# Fitting a nanobody to a helical site on a DUF4174 protein

How does a binder grip a surface where positive charges lie right beside aromatic and aliphatic side chains? Charged groups want water or a polar partner, while their greasy neighbours prefer to be covered. That is the problem posed by this largely helical site on a DUF4174 domain-containing protein from an unclassified Tenacibaculum.

Here is the target: MKNTVLIILFLAGIHQMFSQELDLPEYEWKNRVVLIITNGNSSLRKQQLYELHSSLREFEERKLAFFEIQPQRYRRISLKLKTENQDNWIYSEQPYEKYKSKKSKFKVLLIGLDGGIKNKRTKKIFTQKELFSIIDGMPMRRRELKRNH

And here is our starting nanobody: EVQLVESGGGLVQAGDSLRLSCTASGRNLNFVAMAWFRQAPGKEREFVSVIDYIDDSTDYADSVRGRFSISADSAKNTVYLQMNSLKPEDTAVYYCAVAQKIKSMDLSLPSVYDHWGQGTQVTVSS

Backbone model:
């Protein structure tokens, strides 16, 4: 009885911890993913976020999902800029520890549909034009474009 | 069209608090920023505070930092300005403003904002 109750409480705690983790495999073959990993409120962070918010349709057409990851929290960035409340962060250290840069407080990763890292930046942002150019050169993107034409 | 209605203004004594509200109604209520400006008689409209929905931050003019607090209730399409420790120099008409498009990263510029409220008077006597 005592050991059974302890095991149940432990498993419940583990389940709650997993539900707060960022699970990128869930996005494989559904979305291309951009991870914006930041520690602090740098000019690069602001520039990257502003760069992403001006071409929502073009990003959706390319199946992009955007995440911001900070040391103790992460969020999915809404491309519609509609927020139901201002506290949309999930508090977890796991994503930052997994994706952080050892040397930089700013890092952006571009992840393809296959879950593979396709490009990385630590000292400059990805512009919209650069993201479109990189994605439009991918084999799966070329296949998407042929079906639409 | 977006319409903004401010409320909560009035006459108060120095040291008092007031809470202003601004409710948005109409079409296309997806904003990149919501801000408060103020205009004292004979002066230019000046920036007070902003919620930046792009970088999930707030900012304040130096003259009000630490005394004023901006917040929002997106379900009600409402932004608030909590004004504490009011001073006579805070006397002004307070305007709510919203931006629907990115025009500049400098959100203190009135030209960034697409829609404005009619204003609510705040008078602080000594």
């Amino acid at each position: 009885m005592k050991n059974t109750v302890l095991i149940i409480l432990f498993l419940a705690g583990i389940h709650q911890m997993f539900s707060q983790e960022l699970d990128l495999p869930e996005y494989e073959w559904k979305n291309r993913v951009v991870l914006i990993i930041t520690n602090g409120n740098s000019s690069l962070r602001k520039q990257q976020l502003y760069e992403l918010h001006s071409s929502l349709r073009e990003f959706e057409e390319r199946k992009l999902a955007f995440f911001e990851i900070q040391p103790q929290r992460y969020r999915r960035i809404s491309l519609k800029l509609k927020t139901e409340n201002q506290d949309n962060w999930i508090y977890s250290e796991q994503p930052y520890e997994k994706y952080k840069s050892k040397k930089s407080k700013f890092k952006v990763l571009l992840i393809g549909l296959d879950g593979g890292i396709k490009n990385k930046r630590t000292k400059k942002i990805f512009t919209q034009k650069e993201l479109f150019s990189i994605i439009d050169g991918m084999p799966m993107r070329r296949r998407e474009l042929k079906r639409n034409h | 069209e977006v319409q903004l209605v401010e409320s909560g203004g009035g006459l108060v004594q120095a040291g008092d608090s007031l809470r202003l509200s601004c409710t948005a109604s109409g079409r296309n209520l997806n904003f990149v920023a919501m801000a408060w400006f103020r205009q004292a008689p004979g002066k230019e409209r000046e920036f007070v505070s902003v919620i930046d929905y792009i970088d999930d931050s707030t900012d304040y003019a130096d003259s009000v930092r630490g005394r004023f607090s901006i917040s929002a209730d997106s379900a009600k399409n409402t932004v608030y300005l909590q004004m504490n420790s009011l001073k006579p120099e805070d006397t002004a008409v307070y305007y709510c403003a919203v931006a629907q498009k990115i025009k500049s990263m400098d959100l203190s510029l009135p030209s960034v904002y697409d829609h404005w409220g009619q204003g609510t008077q705040v008078t602080v006597s000594s």

All structures and binding outcomes here come from computer modelling, not from measurement. Each variant is compared with the best design so far, which we call the parent.

## CDR3 and CDR1

We begin in the binder's CDR3 with Met105→Leu, a predicted loss. The methionine lies against the target's Lys46, Gln47 and Tyr50 and makes a backbone hydrogen bond with Lys46. Leucine keeps only the Tyr50 contact, and the binder's Val32 and Ile102 let go of the target's Leu81 and His53, respectively. Both side chains are hydrophobic, so methionine's reach and flexibility probably make the difference.

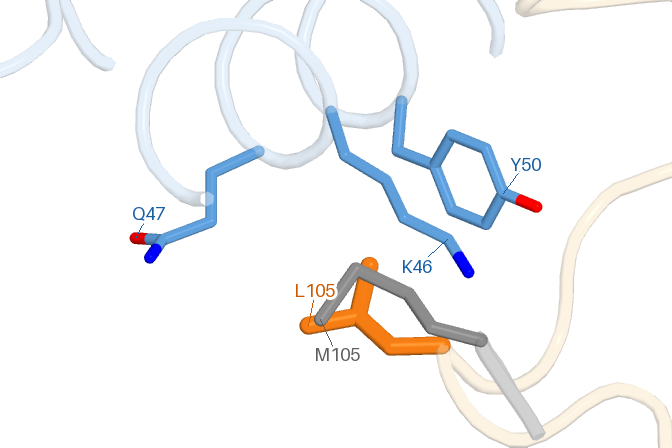
Met105→Leu, with the old side chain in gray, the new one in orange, and the target's Lys46, Gln47 and Tyr50 in blue. Each close-up shows one of several predicted models, with close polar atoms joined by dashes; the text goes by what most predictions agree on, which may be fewer bonds.

Leu29→Thr, in CDR1, is predicted to be harmless. Neither side chain engages the target consistently, which may be why a smaller, more polar residue makes no difference. We keep the parent.

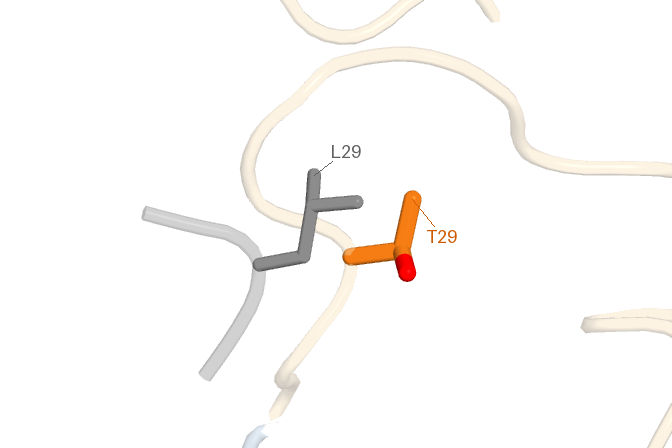
Leu29→Thr, with no target residue near enough to be drawn.

## CDR2 and the surface around the target's Arg45 and Trp89

Now to CDR2, where Asp56→Trp is expected to reduce affinity sharply. The aspartate hydrogen-bonds to the target's Trp89. The much bulkier tryptophan gives up that bond and settles against the target's Glu84, Asn85 and Gln86, and the nanobody moves. Salt bridges appear from the binder's Asp52 to the target's Lys46, and from its Asp55 to Arg45 and Lys46. But Asp55 loses its backbone hydrogen bond with Arg45, and binder Ile102 leaves target His53. The new charge pairs apparently cannot make up for the original fit.

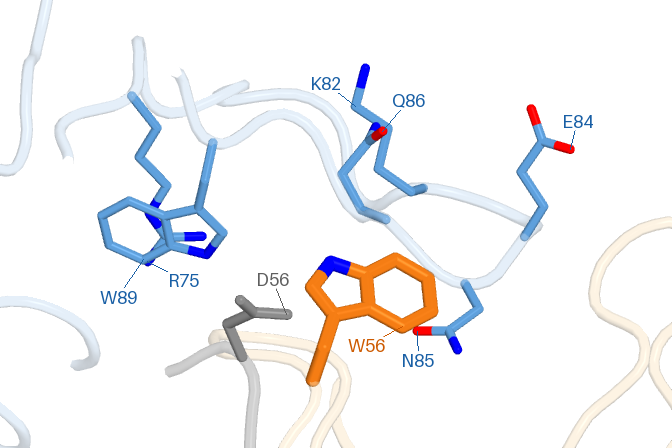
Asp56→Trp among the target's Arg75, Lys82, Glu84, Asn85, Gln86 and Trp89.

In the same loop, Tyr53→Leu brings a large predicted loss. The tyrosine only grazes the target's Thr83, yet with leucine the nanobody cannot be placed reliably. So faint a contact does not explain the result, though the ring might help shape the loop.

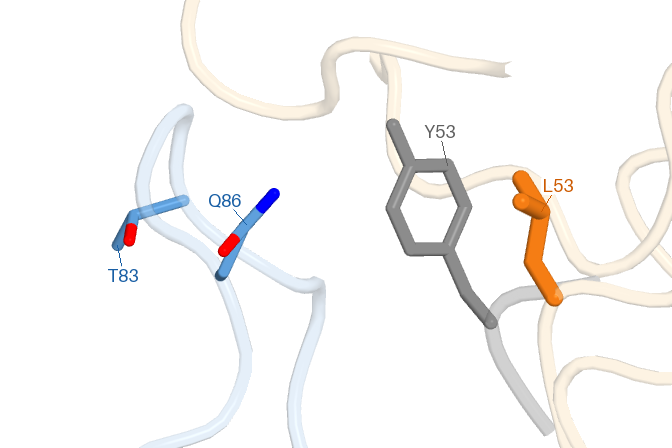
Tyr53→Leu near the target's Thr83 and Gln86.

Asp55→Glu lengthens a CDR2 acid by one carbon and is predicted to be harmful. Glutamate keeps the backbone hydrogen bond with the target's Arg45, adds a salt bridge to it and leans on neighbouring Lys46. The nanobody also repositions: its Ile54 gains a backbone hydrogen bond with target Arg75, while its Ile102 loses target His53. Perhaps accommodating the longer charged chain costs more than the salt bridge returns.

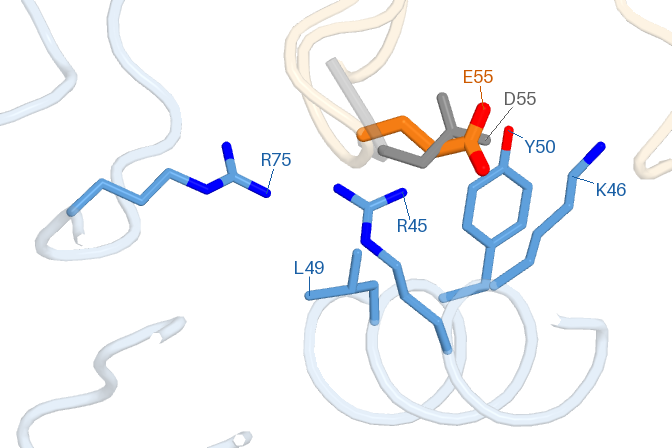
Asp55→Glu with the target's Arg45, Lys46, Leu49, Tyr50 and Arg75.

What about Asp55→Val? This edit is a predicted gain. The backbone bond with the target's Arg45 survives, and valine nestles against Lys46, Leu49 and Tyr50 on that helix. A compact, uncharged side chain plausibly suits this patch, since even lysine offers a hydrocarbon stem. Elsewhere, binder Val32 reaches target His53, binder Ser74 meets target Asn85, and binder Ile54 forms the backbone bond with Arg75, although Ile102 comes away from His53. The Val55 variant becomes the parent.

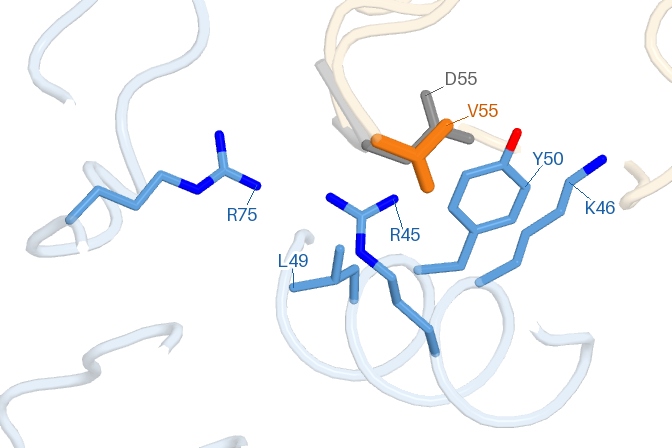
Asp55→Val with the target's Arg45, Lys46, Leu49, Tyr50 and Arg75.

## CDR1 at the rim

With Asn28→Thr, in CDR1, predicted affinity is essentially unchanged. One small polar residue replaces another, and neither has a lasting partner on the target. Asn28 stays.

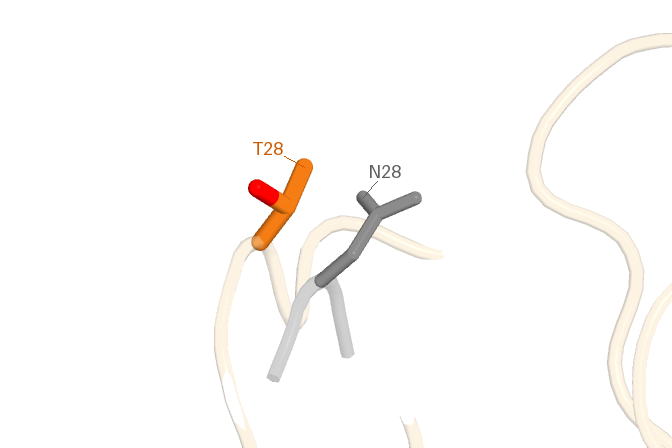
Asn28→Thr, with no target residue within drawing range.

Phe31→Tyr adds a hydroxyl to a CDR1 ring and is predicted to be neutral. Phenylalanine just brushes the target's Thr83, and tyrosine rests on it more fully, while the framework's Ser74 loses target Asn85. These changes may offset each other, and we do not carry the edit forward.

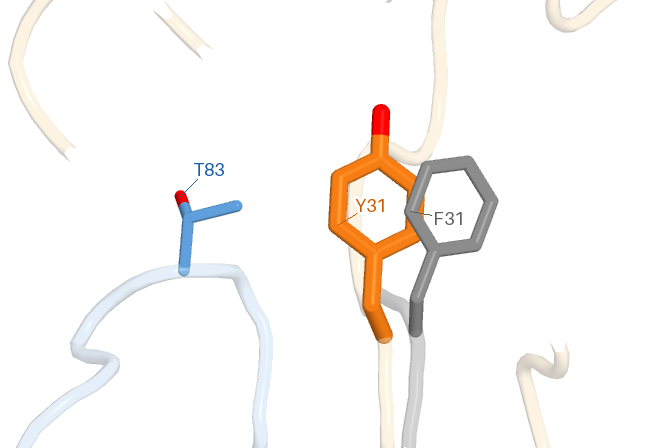
Phe31→Tyr beside the target's Thr83.

## CDR2 along the target's Tyr50 helix

Back in CDR2, Val55→Thr is expected to enhance affinity. Threonine has valine's branched shape, with a hydroxyl in place of one methyl. It keeps the backbone bond with the target's Arg45 and the same fit against Lys46, Leu49 and Tyr50, while binder Ile102 regains target His53. The local contacts do not tell the two residues apart, but a little polarity may suit a spot bordered by charges. The Thr55 variant is now the parent.

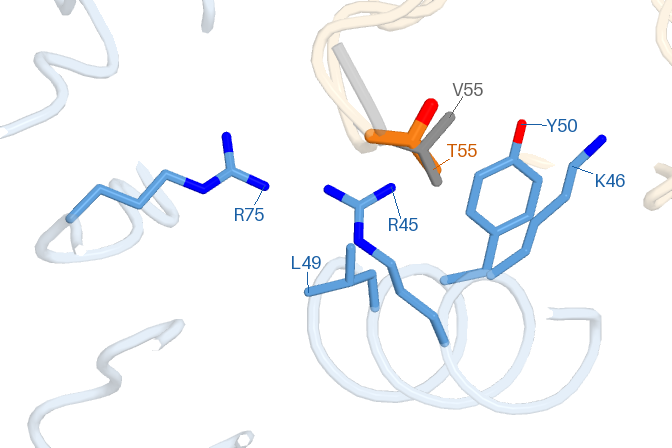
Val55→Thr with the target's Arg45, Lys46, Leu49, Tyr50 and Arg75.

Asp52→Arg reverses a charge in CDR2, and the predicted loss is large. Aspartate both hydrogen-bonds to the target's Tyr50 and sits against it; with arginine, no dependable arrangement of the complex emerges. A long, positive side chain is probably hard to house so near the target's Lys46.

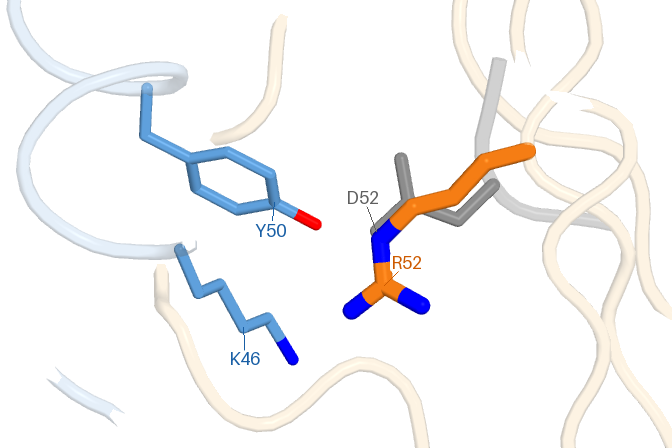
Asp52→Arg, laid onto the parent's pose, with the target's Lys46 and Tyr50.

Two residues along, Ile54→Lys is predicted to be very harmful. Isoleucine fits against the target's Leu49, Tyr50 and His53 and has its backbone bond with Arg75. The lysine variant cannot be positioned with confidence, so we have no new contacts to read. Burying a charge on this largely hydrophobic patch is a likely difficulty.

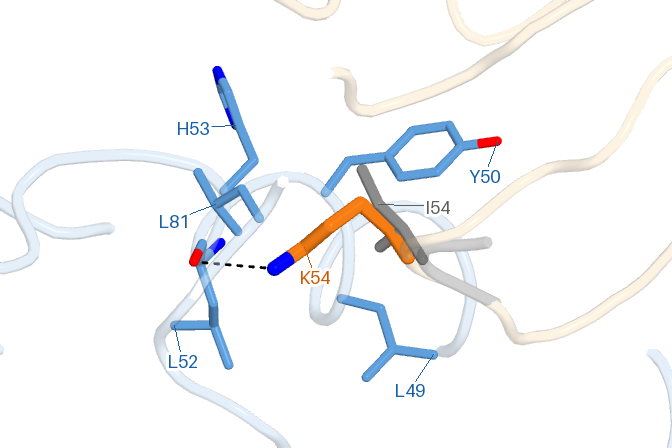
Ile54→Lys among the target's Leu49, Tyr50, Leu52, His53 and Leu81.

Asp52→Asn keeps the size of this CDR2 residue and removes its charge. It is expected to reduce affinity greatly. Asparagine still hydrogen-bonds to the target's Tyr50 but no longer sits snugly against it. Over in CDR3, Ile102 loses target His53, and Met105 loses its backbone bond with target Lys46. Taken together with the arginine variant, this suggests that the negative charge itself matters.

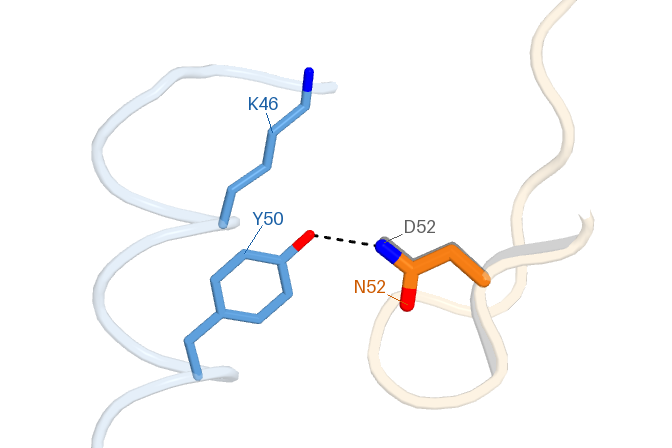
Asp52→Asn with the target's Lys46 and Tyr50.

Ile54→Met exchanges one hydrophobic residue for another in CDR2, for a large predicted loss. Methionine retains the target's Tyr50 and His53 and the backbone bond with Arg75, but it misses Leu49. Lysine and methionine are both unbranched, so the patch seems to ask for isoleucine's shape as well as its greasiness.

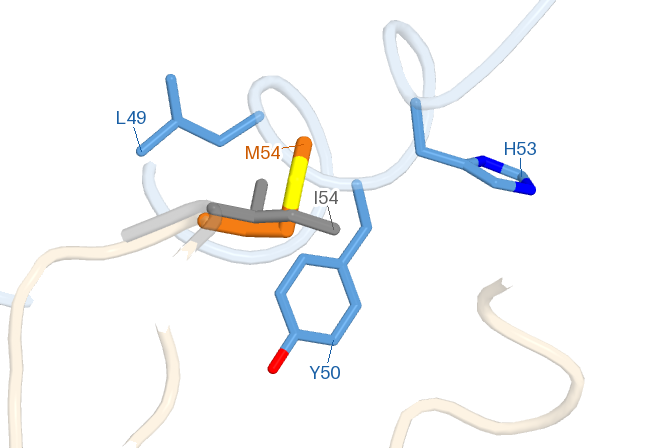
Ile54→Met with the target's Leu49, Tyr50 and His53.

## CDR3 against the same helix

In CDR3, Leu107→Ile leaves predicted affinity about where it was. Leucine skims the target's Tyr50 and isoleucine makes fuller contact, while binder Ile102 slips off target His53. Either branching pattern seems acceptable, and the parent keeps Leu107.

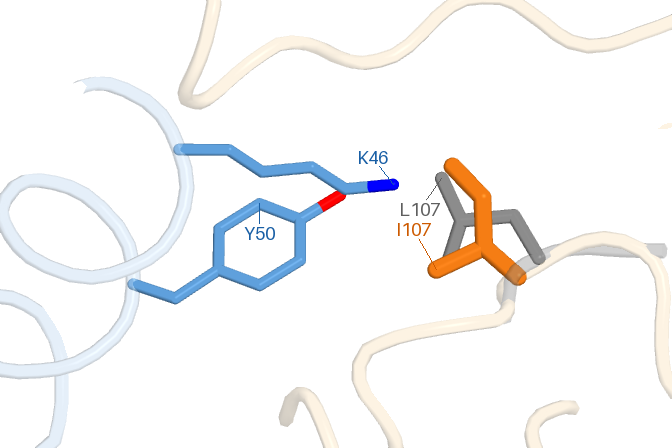
Leu107→Ile near the target's Lys46 and Tyr50.

Met105→Asp, in the same loop, is predicted to be harmful. Aspartate preserves the backbone bond with the target's Lys46 and the contact with Tyr50, but it no longer lies along Lys46 and Gln47, and binder Ile102 loses target His53. As with leucine, the shorter side chain seems to cover too little of the helix, and an acid near a lysine does not compensate.

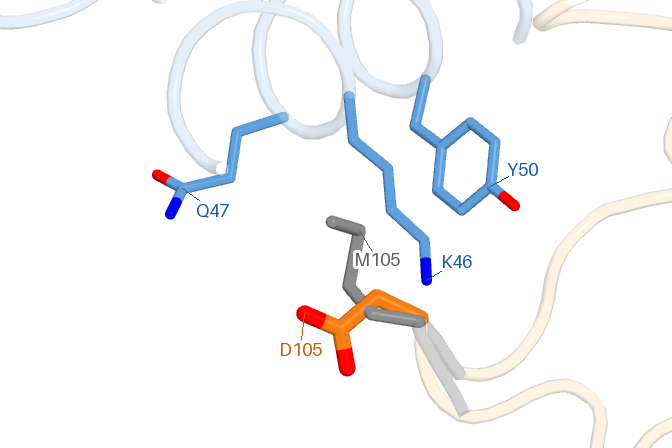
Met105→Asp with the target's Lys46, Gln47 and Tyr50.

## The interface as a whole

The best design differs from the start only by Asp55→Thr, reached by way of valine. It is a large predicted gain over the starting nanobody, although confidence in its modelled interface is moderate.

Its sequence is: EVQLVESGGGLVQAGDSLRLSCTASGRNLNFVAMAWFRQAPGKEREFVSVIDYITDSTDYADSVRGRFSISADSAKNTVYLQMNSLKPEDTAVYYCAVAQKIKSMDLSLPSVYDHWGQGTQVTVSS

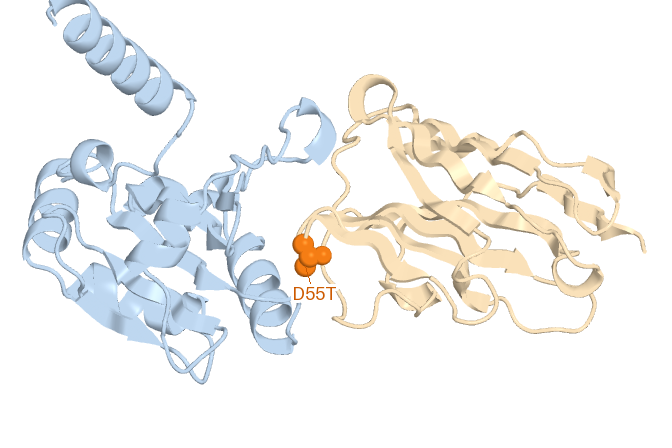
The final complex, with the target in pale blue, the binder in pale orange and the side chain from Asp55→Thr as orange spheres.

So what does this target want? The predictions favor CDR2 and CDR3 fitting closely around its Tyr50 helix. On the binder, that means a negatively charged aspartate at 52, a branched, hydrophobic isoleucine at 54 and a long, flexible methionine at 105. Position 55 does best with a small, uncharged, branched side chain, threonine ahead of valine. The predictions also favor keeping the aromatic Tyr53, which meets target Lys82 in the final design, and Asp56, the hydrogen-bond partner of target Trp89. The edits tried at binder positions 28, 29, 31 and 107 make little difference.

They argue against bulk at 56, a charge at 54 or 55, removing the charge at 52 and shortening the side chain at 105. Even beside the target's arginine and lysine, a close fit is predicted to serve better than extra salt bridges.